A binder for this site on a GIY-YIG domain-containing protein from Bacillota had to meet two kinds of chemistry at once. Exposed aromatic rings lay among lysines, an arginine and a glutamate, and covering such rings risks stripping water from the charged groups beside them. All structures and binding outcomes described here were computational estimates, and none was measured.

The target sequence was: MRIFFFLGASGLFYVYIVECKDGTLYTGWTVDIEKRLTAHNRGKGAKYTRSRFPVVLKYLEQVASKPEAFQREYSIKQLTREQKYQLIAQSKSDQLT

The starting design, a 63-residue minibinder, was: QKSDYEIMFEFLESLAKRGFTVEQAKEEIKIMLRDAGFKVGFTVKELVETFEDIAENVAEENQ

Predicted starting complex, target first:
């Protein structure tokens, strides 16, 4: 049994949106979503979120590579607030079904 | 043939692996955007934010 089956599953990358304490949205990407959210909520996250914690996870998407995570994160950052909430709403509908 | 996104990611990851601070990376990003002629409309503000994510992930990989 090659060890790649376990490492392949752990090799996934996440693009996410959090809602900050002030109601604004922050988009990021990470290799470990739980660790990254914990950092945000301890005031040890990105510069933007350090003054705006606690944060709540609103959107999560898996991608297969770091360049894809970067591109997707950057594309989401270009969306308006309304467009980001539309993305969030679609994500919750998919999860309920 | 690398896209603008792949070129930019590799650039930012190189800075992170070399231990650049956010302030140092911001200066390198400004130079890169001035000189490289990207088709994608990258902004310094958003690239600095994405650099923070890349640097955090690099630090975690080194643990």
């Amino acid at each position: 049994m090659r060890i790649f089956f376990f490492l392949g599953a752990s090799g996934l990358f996440y693009v996410y949106i959090v809602e900050c304490k002030d109601g604004t949205l922050y988009t990021g990407w990470t290799v470990d979503i739980e660790k990254r959210l914990t950092a945000h909520n301890r005031g040890k996250g990105a510069k933007y979120t350090r003054s705006r914690f606690p944060v709540v996870l609103k959107y999560l998407e898996q991608v297969a590579s770091k360049p894809e995570a970067f591109q997707r994160e950057y594309s989401i950052k270009q969306l308006t607030r309304e467009q980001k909430y539309q993305l969030i709403a679609q994500s919750k509908s998919d999860q309920l079904t | 043939q690398k896209s603008d996104y792949e070129i930019m990611f590799e650039f930012l990851e190189s800075l992170a692996k070399r231990g650049f601070t956010v302030e140092q990376a911001k200066e390198e990003i400004k130079i890169m955007l001035r000189d490289a002629g990207f088709k994608v409309g990258f902004t310094v503000k958003e690239l600095v934010e994405t650099f923070e994510d890349i640097a955090e992930n690099v630090a975690e990989e080194n643990q």

In the starting model, the binder's first helix laid Tyr5, Met8, Phe9 and Leu12 against target Phe70. A binder loop bearing Phe42 and Thr43 met target Tyr74, and the third helix ran from there past target Trp29 to Arg36. Each variant was made from the running best, initially this design, and compared with it.

## Variant 1: positions 50 and 53

Thr50→Ser + Asp53→Asn, both in the third helix, was predicted to strengthen binding. Asp53 had formed a salt bridge with target Arg36 but also sat near the like charge of Glu73. The neutral asparagine hydrogen-bonded to Arg36 and to the backbone of target Trp29, while Ser50 stayed against Phe70 and gained a hydrogen bond to Glu73. Relief of repulsion and the new bonds plausibly outweighed a lost bond from binder Asn57 to the target Val31 backbone, although neither swap was isolated. Both were carried forward.

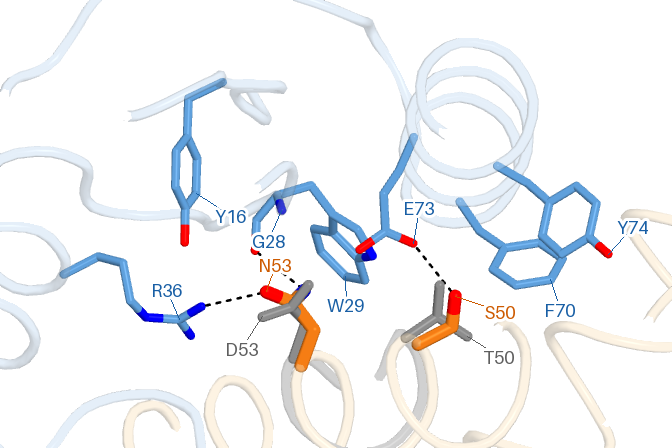
Thr50→Ser + Asp53→Asn near target Trp29, Arg36, Phe70 and Glu73, with old side chains in gray, new ones in orange and target residues in blue. Dashes in these pictures mark polar contacts in a single prediction; some don't hold up in repeat predictions, and the text doesn't count them.

## Variant 2: positions 9 and 13

With Phe9→Leu + Glu13→Ala in the first helix, the modelled interaction became far weaker. Leucine still met target Lys66, Pro67 and Phe70 but no longer reached Trp29, and alanine could not replace the salt bridge from Glu13 to Lys66. Binder Leu47 also drew away from Phe70. Because packing and charge pairing were lost together, this variant could not separate their costs.

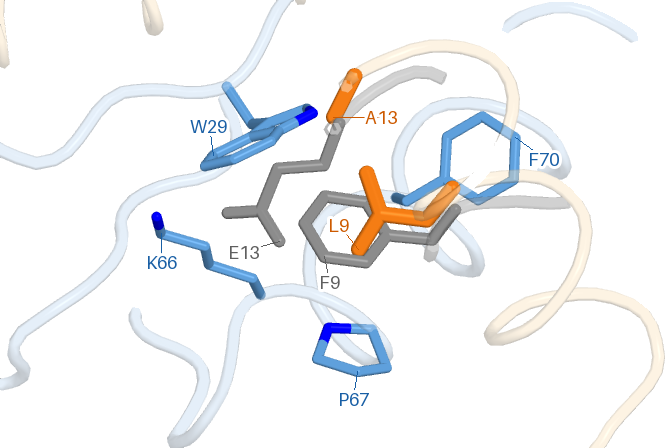
Phe9→Leu + Glu13→Ala beside target Trp29, Lys66, Pro67 and Phe70.

## Variant 3: position 27

Glu27→Thr left the ranking about where it was. Neither side chain at this second-helix position made lasting contact with the target, which probably explained the indifference. The swap was not retained.

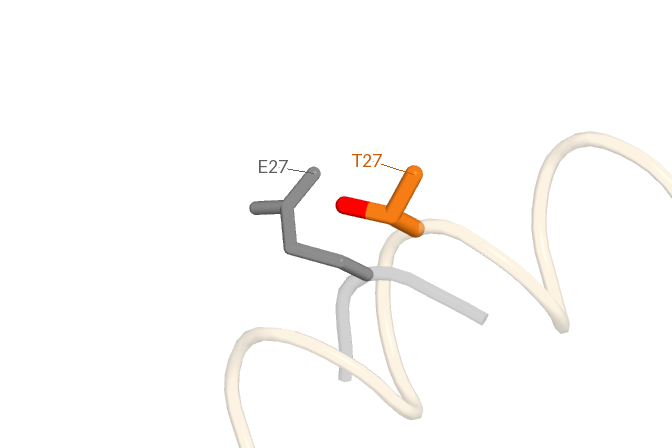
Glu27→Thr, with no target residue near enough to be drawn.

## Variant 4: position 46

Glu46→Gly, early in the third helix, ranked higher. The glutamate had rested on target Tyr74 and hydrogen-bonded to it and to Gln78, whereas glycine only grazed Tyr74. The salt bridge from binder Glu49 to target Lys77 also disappeared, so the contacts did not explain the gain. One possibility was that holding a carboxylate against the aromatic ring cost more in lost hydration than its bonds repaid. Gly46 entered the running best.

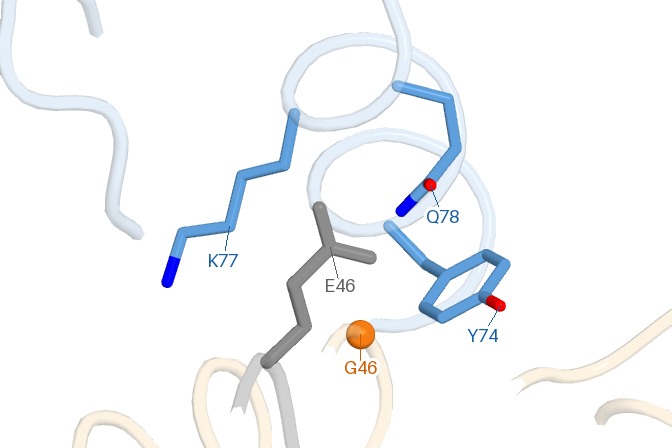
Glu46→Gly beside target Tyr74, Lys77 and Gln78.

## Variant 5: position 61

Predicted binding was essentially unchanged by Glu61→Asp, at the far end of the third helix. Although shorter by one methylene group, aspartate preserved the salt bridge to target Lys66, presumably because the flexible lysine could accommodate either length. The running best kept Glu61.

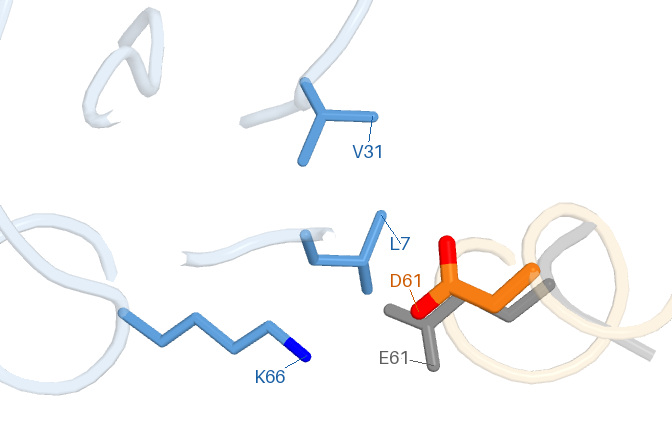
Glu61→Asp with target Leu7, Val31 and Lys66.

## Variant 6: positions 9 and 57

Phe9→Trp + Asn57→Leu was predicted to bind far worse. Tryptophan touched the same target residues as phenylalanine. In the third helix, Asn57 had been hydrogen-bonding to target Arg36 and the Trp29 backbone, and leucine could only lie against Trp29. Binder Asn53 also lost its bond to that backbone, and Glu13 its salt bridge to target Lys66. These polar losses were the likely cause, though either the larger ring or the missing amide could have driven the result.

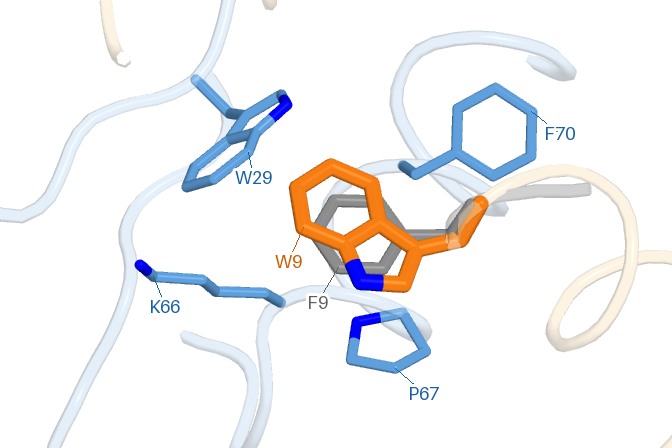
Phe9→Trp among target Trp29, Lys66, Pro67 and Phe70.

## Variant 7: position 5

Tyr5→Phe ranked about level with the running best and was not kept. Without its hydroxyl, this first-helix ring remained on target Phe70 and Gln71 and also reached Tyr74. The hydroxyl therefore seemed to contribute little.

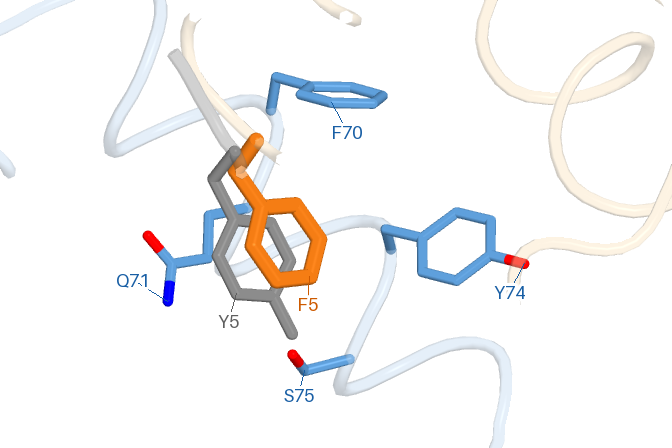
Tyr5→Phe against target Phe70, Gln71 and Tyr74.

## Variant 8: positions 5 and 41

Tyr5→Ala + Gly41→Trp weakened the modelled interaction. Ala5 still touched target Phe70 and Gln71, the loop tryptophan only brushed Tyr74 as glycine had, and binder Phe42 gained contact with Phe70. The contacts thus offered no clear explanation. A methyl group covers less surface than a ring, and replacing a glycine can strain a loop, so either swap might have been responsible.

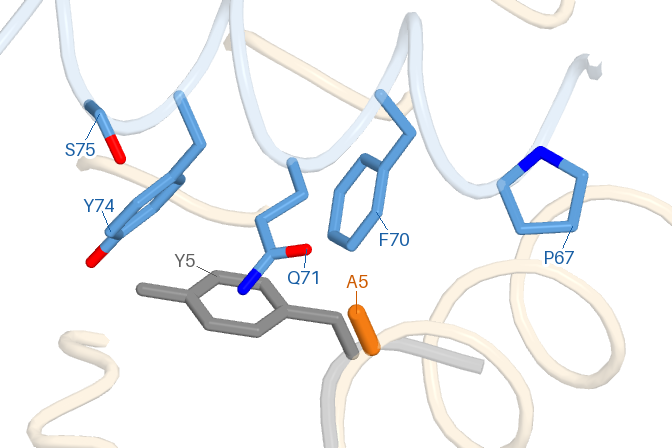
Tyr5→Ala near target Pro67, Phe70, Gln71 and Tyr74.

## Variant 9: positions 46 and 47

The adjacent swaps Gly46→Val + Leu47→Tyr ranked far lower. Leu47 had lain against both target Phe70 and Tyr74, but tyrosine found no stable contact, and the hydrogen bond from the binder's Thr43 backbone to Tyr74 was lost. Packing of Val46 against Tyr74 and gains elsewhere did not compensate. The tyrosine may have been too large for the space that leucine had filled.

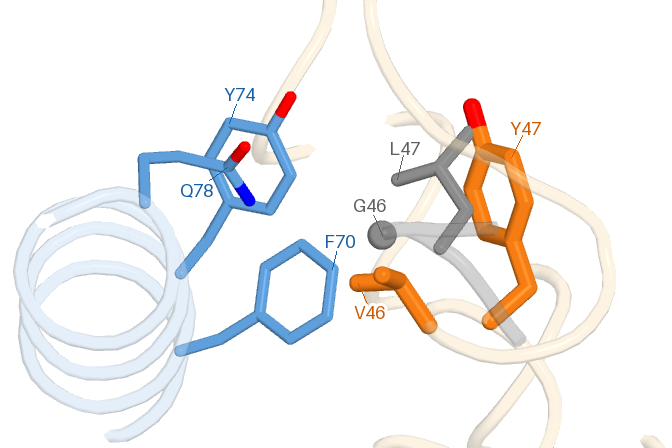
Gly46→Val + Leu47→Tyr beside target Phe70, Tyr74 and Gln78.

## Variant 10: positions 42 and 63

Phe42→Trp + Gln63→Glu made no appreciable difference to predicted binding. The larger loop ring reached target Phe70 as well as Tyr74, and the terminal glutamate formed a salt bridge with target Lys35, which glutamine had scarcely touched. The added contacts brought no evident benefit, perhaps in part because exposed ion pairs at a mobile chain end tend to be worth little. Neither swap was adopted.

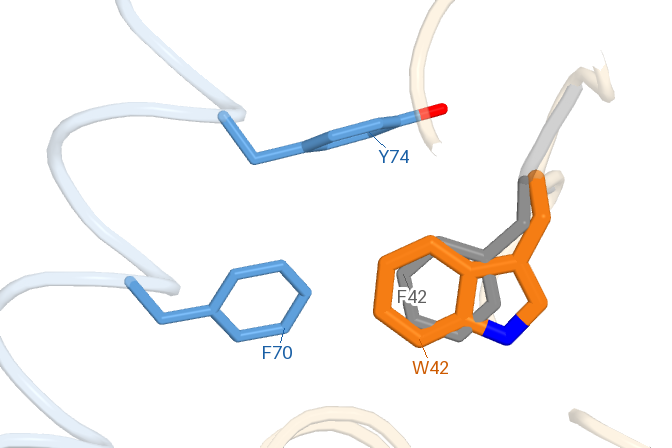
Phe42→Trp with target Phe70 and Tyr74.

## Variant 11: positions 46 and 47

Gly46→Lys + Leu47→Tyr was predicted to weaken binding greatly. The lysine made only glancing contact with target Tyr74, Lys77 and Gln78. Tyr47 this time lay against Tyr74 and hydrogen-bonded to it, but it missed Phe70, and the binder's Thr43 backbone again lost its bond to Tyr74. Two large declines with different neighbours pointed to the shared tyrosine, although it was never tested alone.

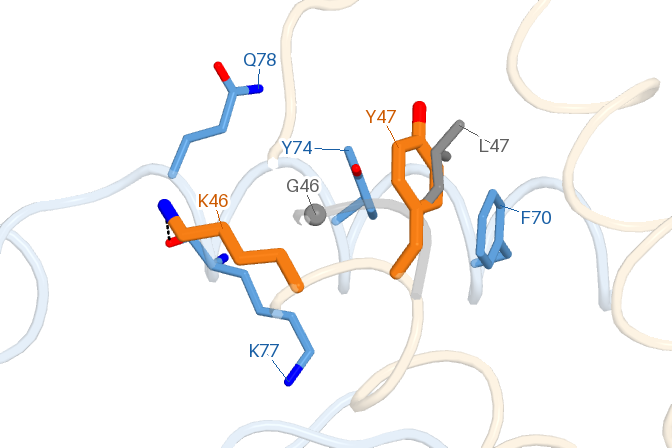
Gly46→Lys + Leu47→Tyr near target Phe70, Tyr74, Lys77 and Gln78.

## Variant 12: positions 13 and 61

The modelled interaction was much weaker with Glu13→Ser + Glu61→Leu. The two glutamates had converged on target Lys66 from the first and third helices. Serine made no persistent contact, and leucine settled against target Val31, leaving the lysine without either salt bridge. The new hydrophobic contact was apparently a poor exchange for that charge pairing.

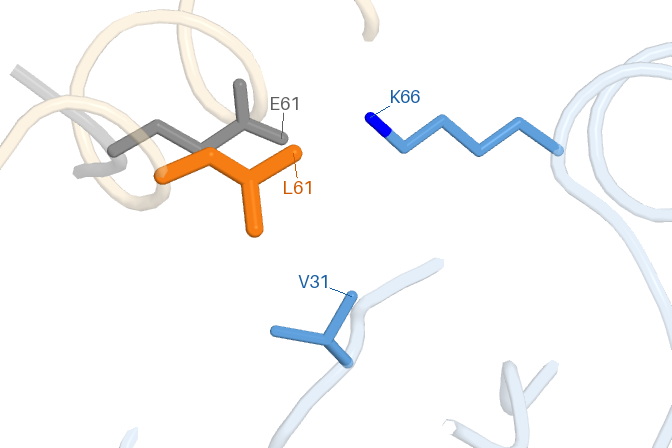
Glu61→Leu beside target Val31 and Lys66.

## Variant 13: position 9

Phe9→Gln ranked about the same as the running best and was set aside. Glutamine gave up target Trp29 but stayed against Lys66, Pro67 and Phe70. Binder Glu13 gained packing against Lys66, and Phe42 against Phe70, while binder Lys17 brought a like charge near Lys66. An aromatic ring at position 9 thus appeared dispensable, which shifted suspicion for the decline in variant 2 toward Glu13→Ala.

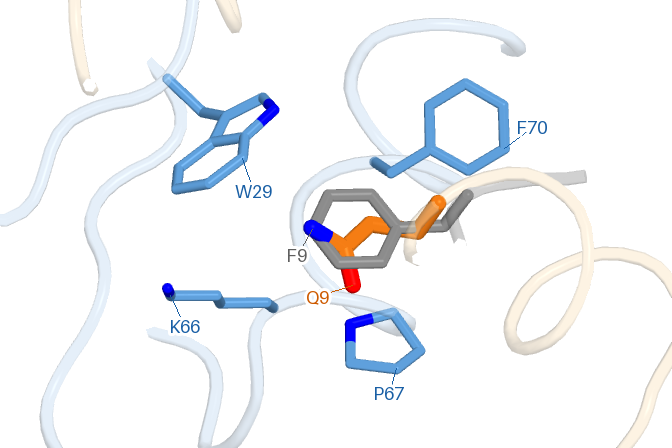
Phe9→Gln among target Trp29, Lys66, Pro67 and Phe70.

## Variant 14: positions 9 and 42

Phe9→Ile + Phe42→Asp was predicted to bind much worse. Isoleucine kept the same target partners as the tolerated glutamine, whereas Asp42 all but lost the packing of phenylalanine against target Tyr74. The Thr43 backbone bond to Tyr74 also went, as did the contact of Leu47 with Phe70 and the bond from Asn57 to the Trp29 backbone. A charge replacing the loop's ring seemed the likelier cause, but a cost from the branched isoleucine could not be excluded.

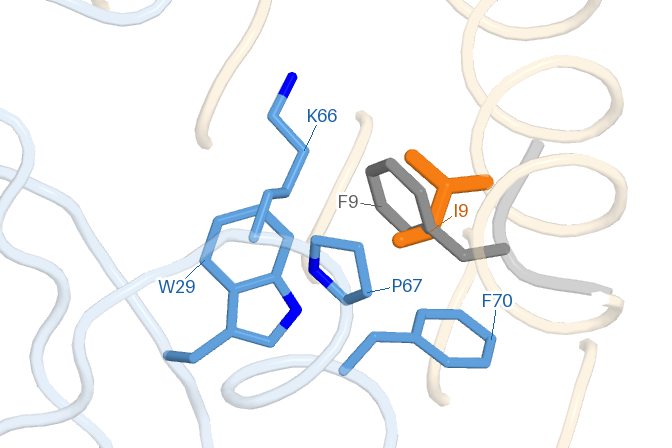
Phe9→Ile with target Trp29, Lys66, Pro67 and Phe70.

## Variant 15: positions 13 and 57

Glu13→Asn + Asn57→Trp ranked far below the running best. The neutral Asn13 no longer engaged target Lys66. Trp57 spread across target Trp29, Val31 and Lys66 but forfeited the hydrogen bonds to Arg36 and the Trp29 backbone, and binder Phe9 lost touch with Trp29. As in variant 6, extra nonpolar bulk seemed unable to replace specific polar pairings.

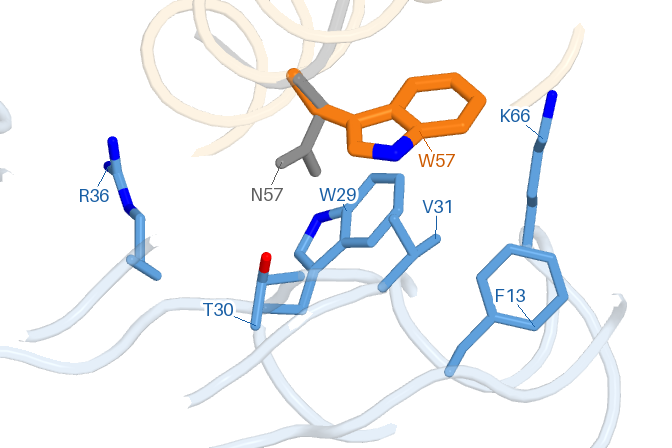
Asn57→Trp near target Trp29, Val31, Arg36 and Lys66.

## Variant 16: position 46

Gly46→Trp was predicted to weaken binding. The indole reached target Phe70, Tyr74 and Lys77, far more than glycine had, but binder Leu47 lost contact with both aromatic rings. The loop also shifted, so that the backbone of Gly41 bonded to Tyr74 in place of Thr43. The large ring appeared to win its contacts by displacing better ones.

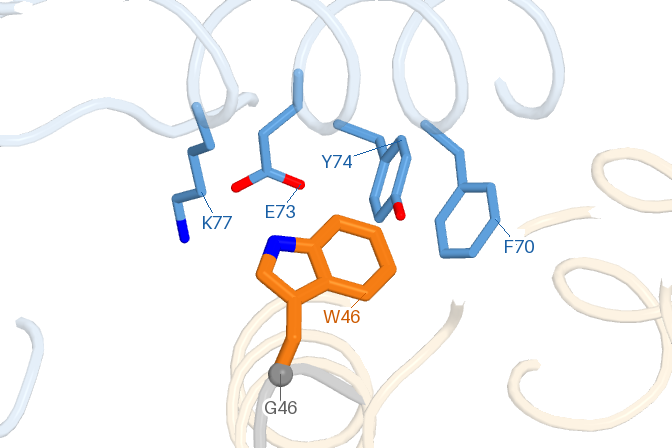
Gly46→Trp beside target Phe70, Glu73, Tyr74 and Lys77, with the old binder laid onto the new pose.

## Variant 17: positions 46 and 56

With Gly46→Leu + Glu56→Leu, both in the third helix, the modelled interaction grew stronger. Leu46 lay against target Tyr74 and Lys77 without dislodging Leu47 or Thr43. Leu56 gave up a salt bridge to target Arg36 and a hydrogen bond to the Ala46 backbone, and instead packed against Arg36, Gly45 and Ala46 of the target. Binder Tyr5 gained contact with Tyr74, Glu49 paired with Lys77, and Asn53 bonded to Arg36. Moderately sized nonpolar groups may have suited the aliphatic stems of the target's basic residues, though the share of each leucine was unresolved. Both swaps were kept.

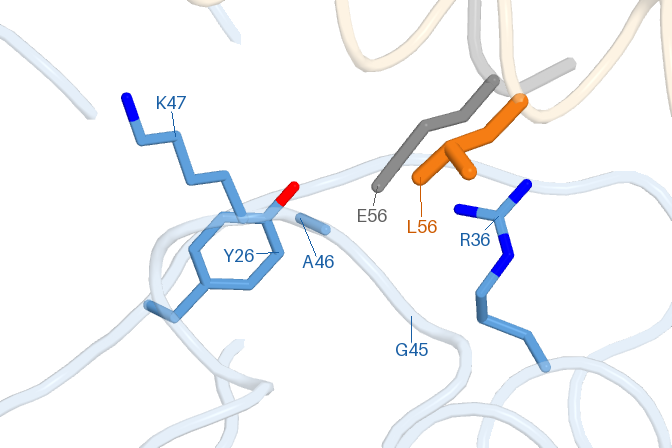
Glu56→Leu near target Arg36, Gly45, Ala46 and Lys47.

## The resulting design and the preferences of the site

The best design overall was variant 17, which carried Glu46→Leu + Thr50→Ser + Asp53→Asn + Glu56→Leu relative to the start. It ranked far higher than the starting design, and its interface was predicted with confidence.

Its sequence was: QKSDYEIMFEFLESLAKRGFTVEQAKEEIKIMLRDAGFKVGFTVKLLVESFENIALNVAEENQ

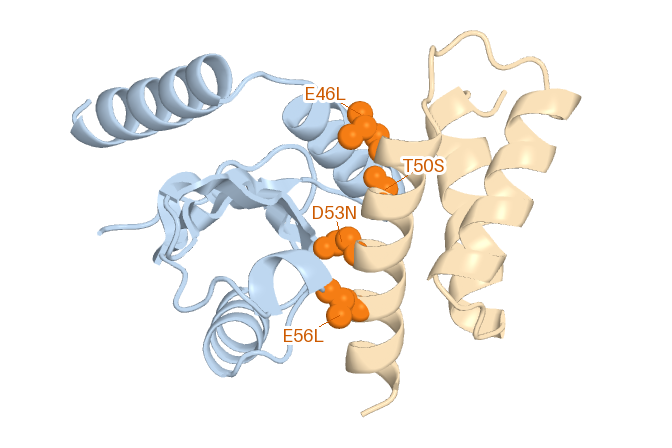
The whole final complex, with the target in pale blue, the binder in pale orange and the side chains that differ from the start as orange spheres.

The predictions favored a close-fitting nonpolar cover over target Phe70 and Tyr74, supplied by binder positions 5, 8, 9, 12, 42, 46 and 47 and accompanied by the hydrogen bond from the Thr43 backbone. Positions 5 and 42 each accepted another aromatic ring, and position 9 tolerated glutamine. Leucine appeared to suit positions 46 and 47, while glutamate and tryptophan at 46 each ranked below glycine. Tyrosine at 47 and aspartate at 42 occurred only in paired swaps that ranked far lower, and every variant that broke the Thr43 bond declined.

Around that cover, the predictions favored acidic side chains at 13 and 61 facing target Lys66, a small hydroxyl at 50 for Glu73, and neutral amides at 53 and 57 for Arg36 and the Trp29 backbone. The best design also placed leucine at 56 against Arg36. Most of these preferences rested on paired swaps and so remained inferences. Taken together, the models argued against leaving Lys66 without its acidic partners, placing a carboxylate near Glu73 or against Tyr74, and adding bulk at the expense of the hydrogen bonds at Thr43 and Asn57.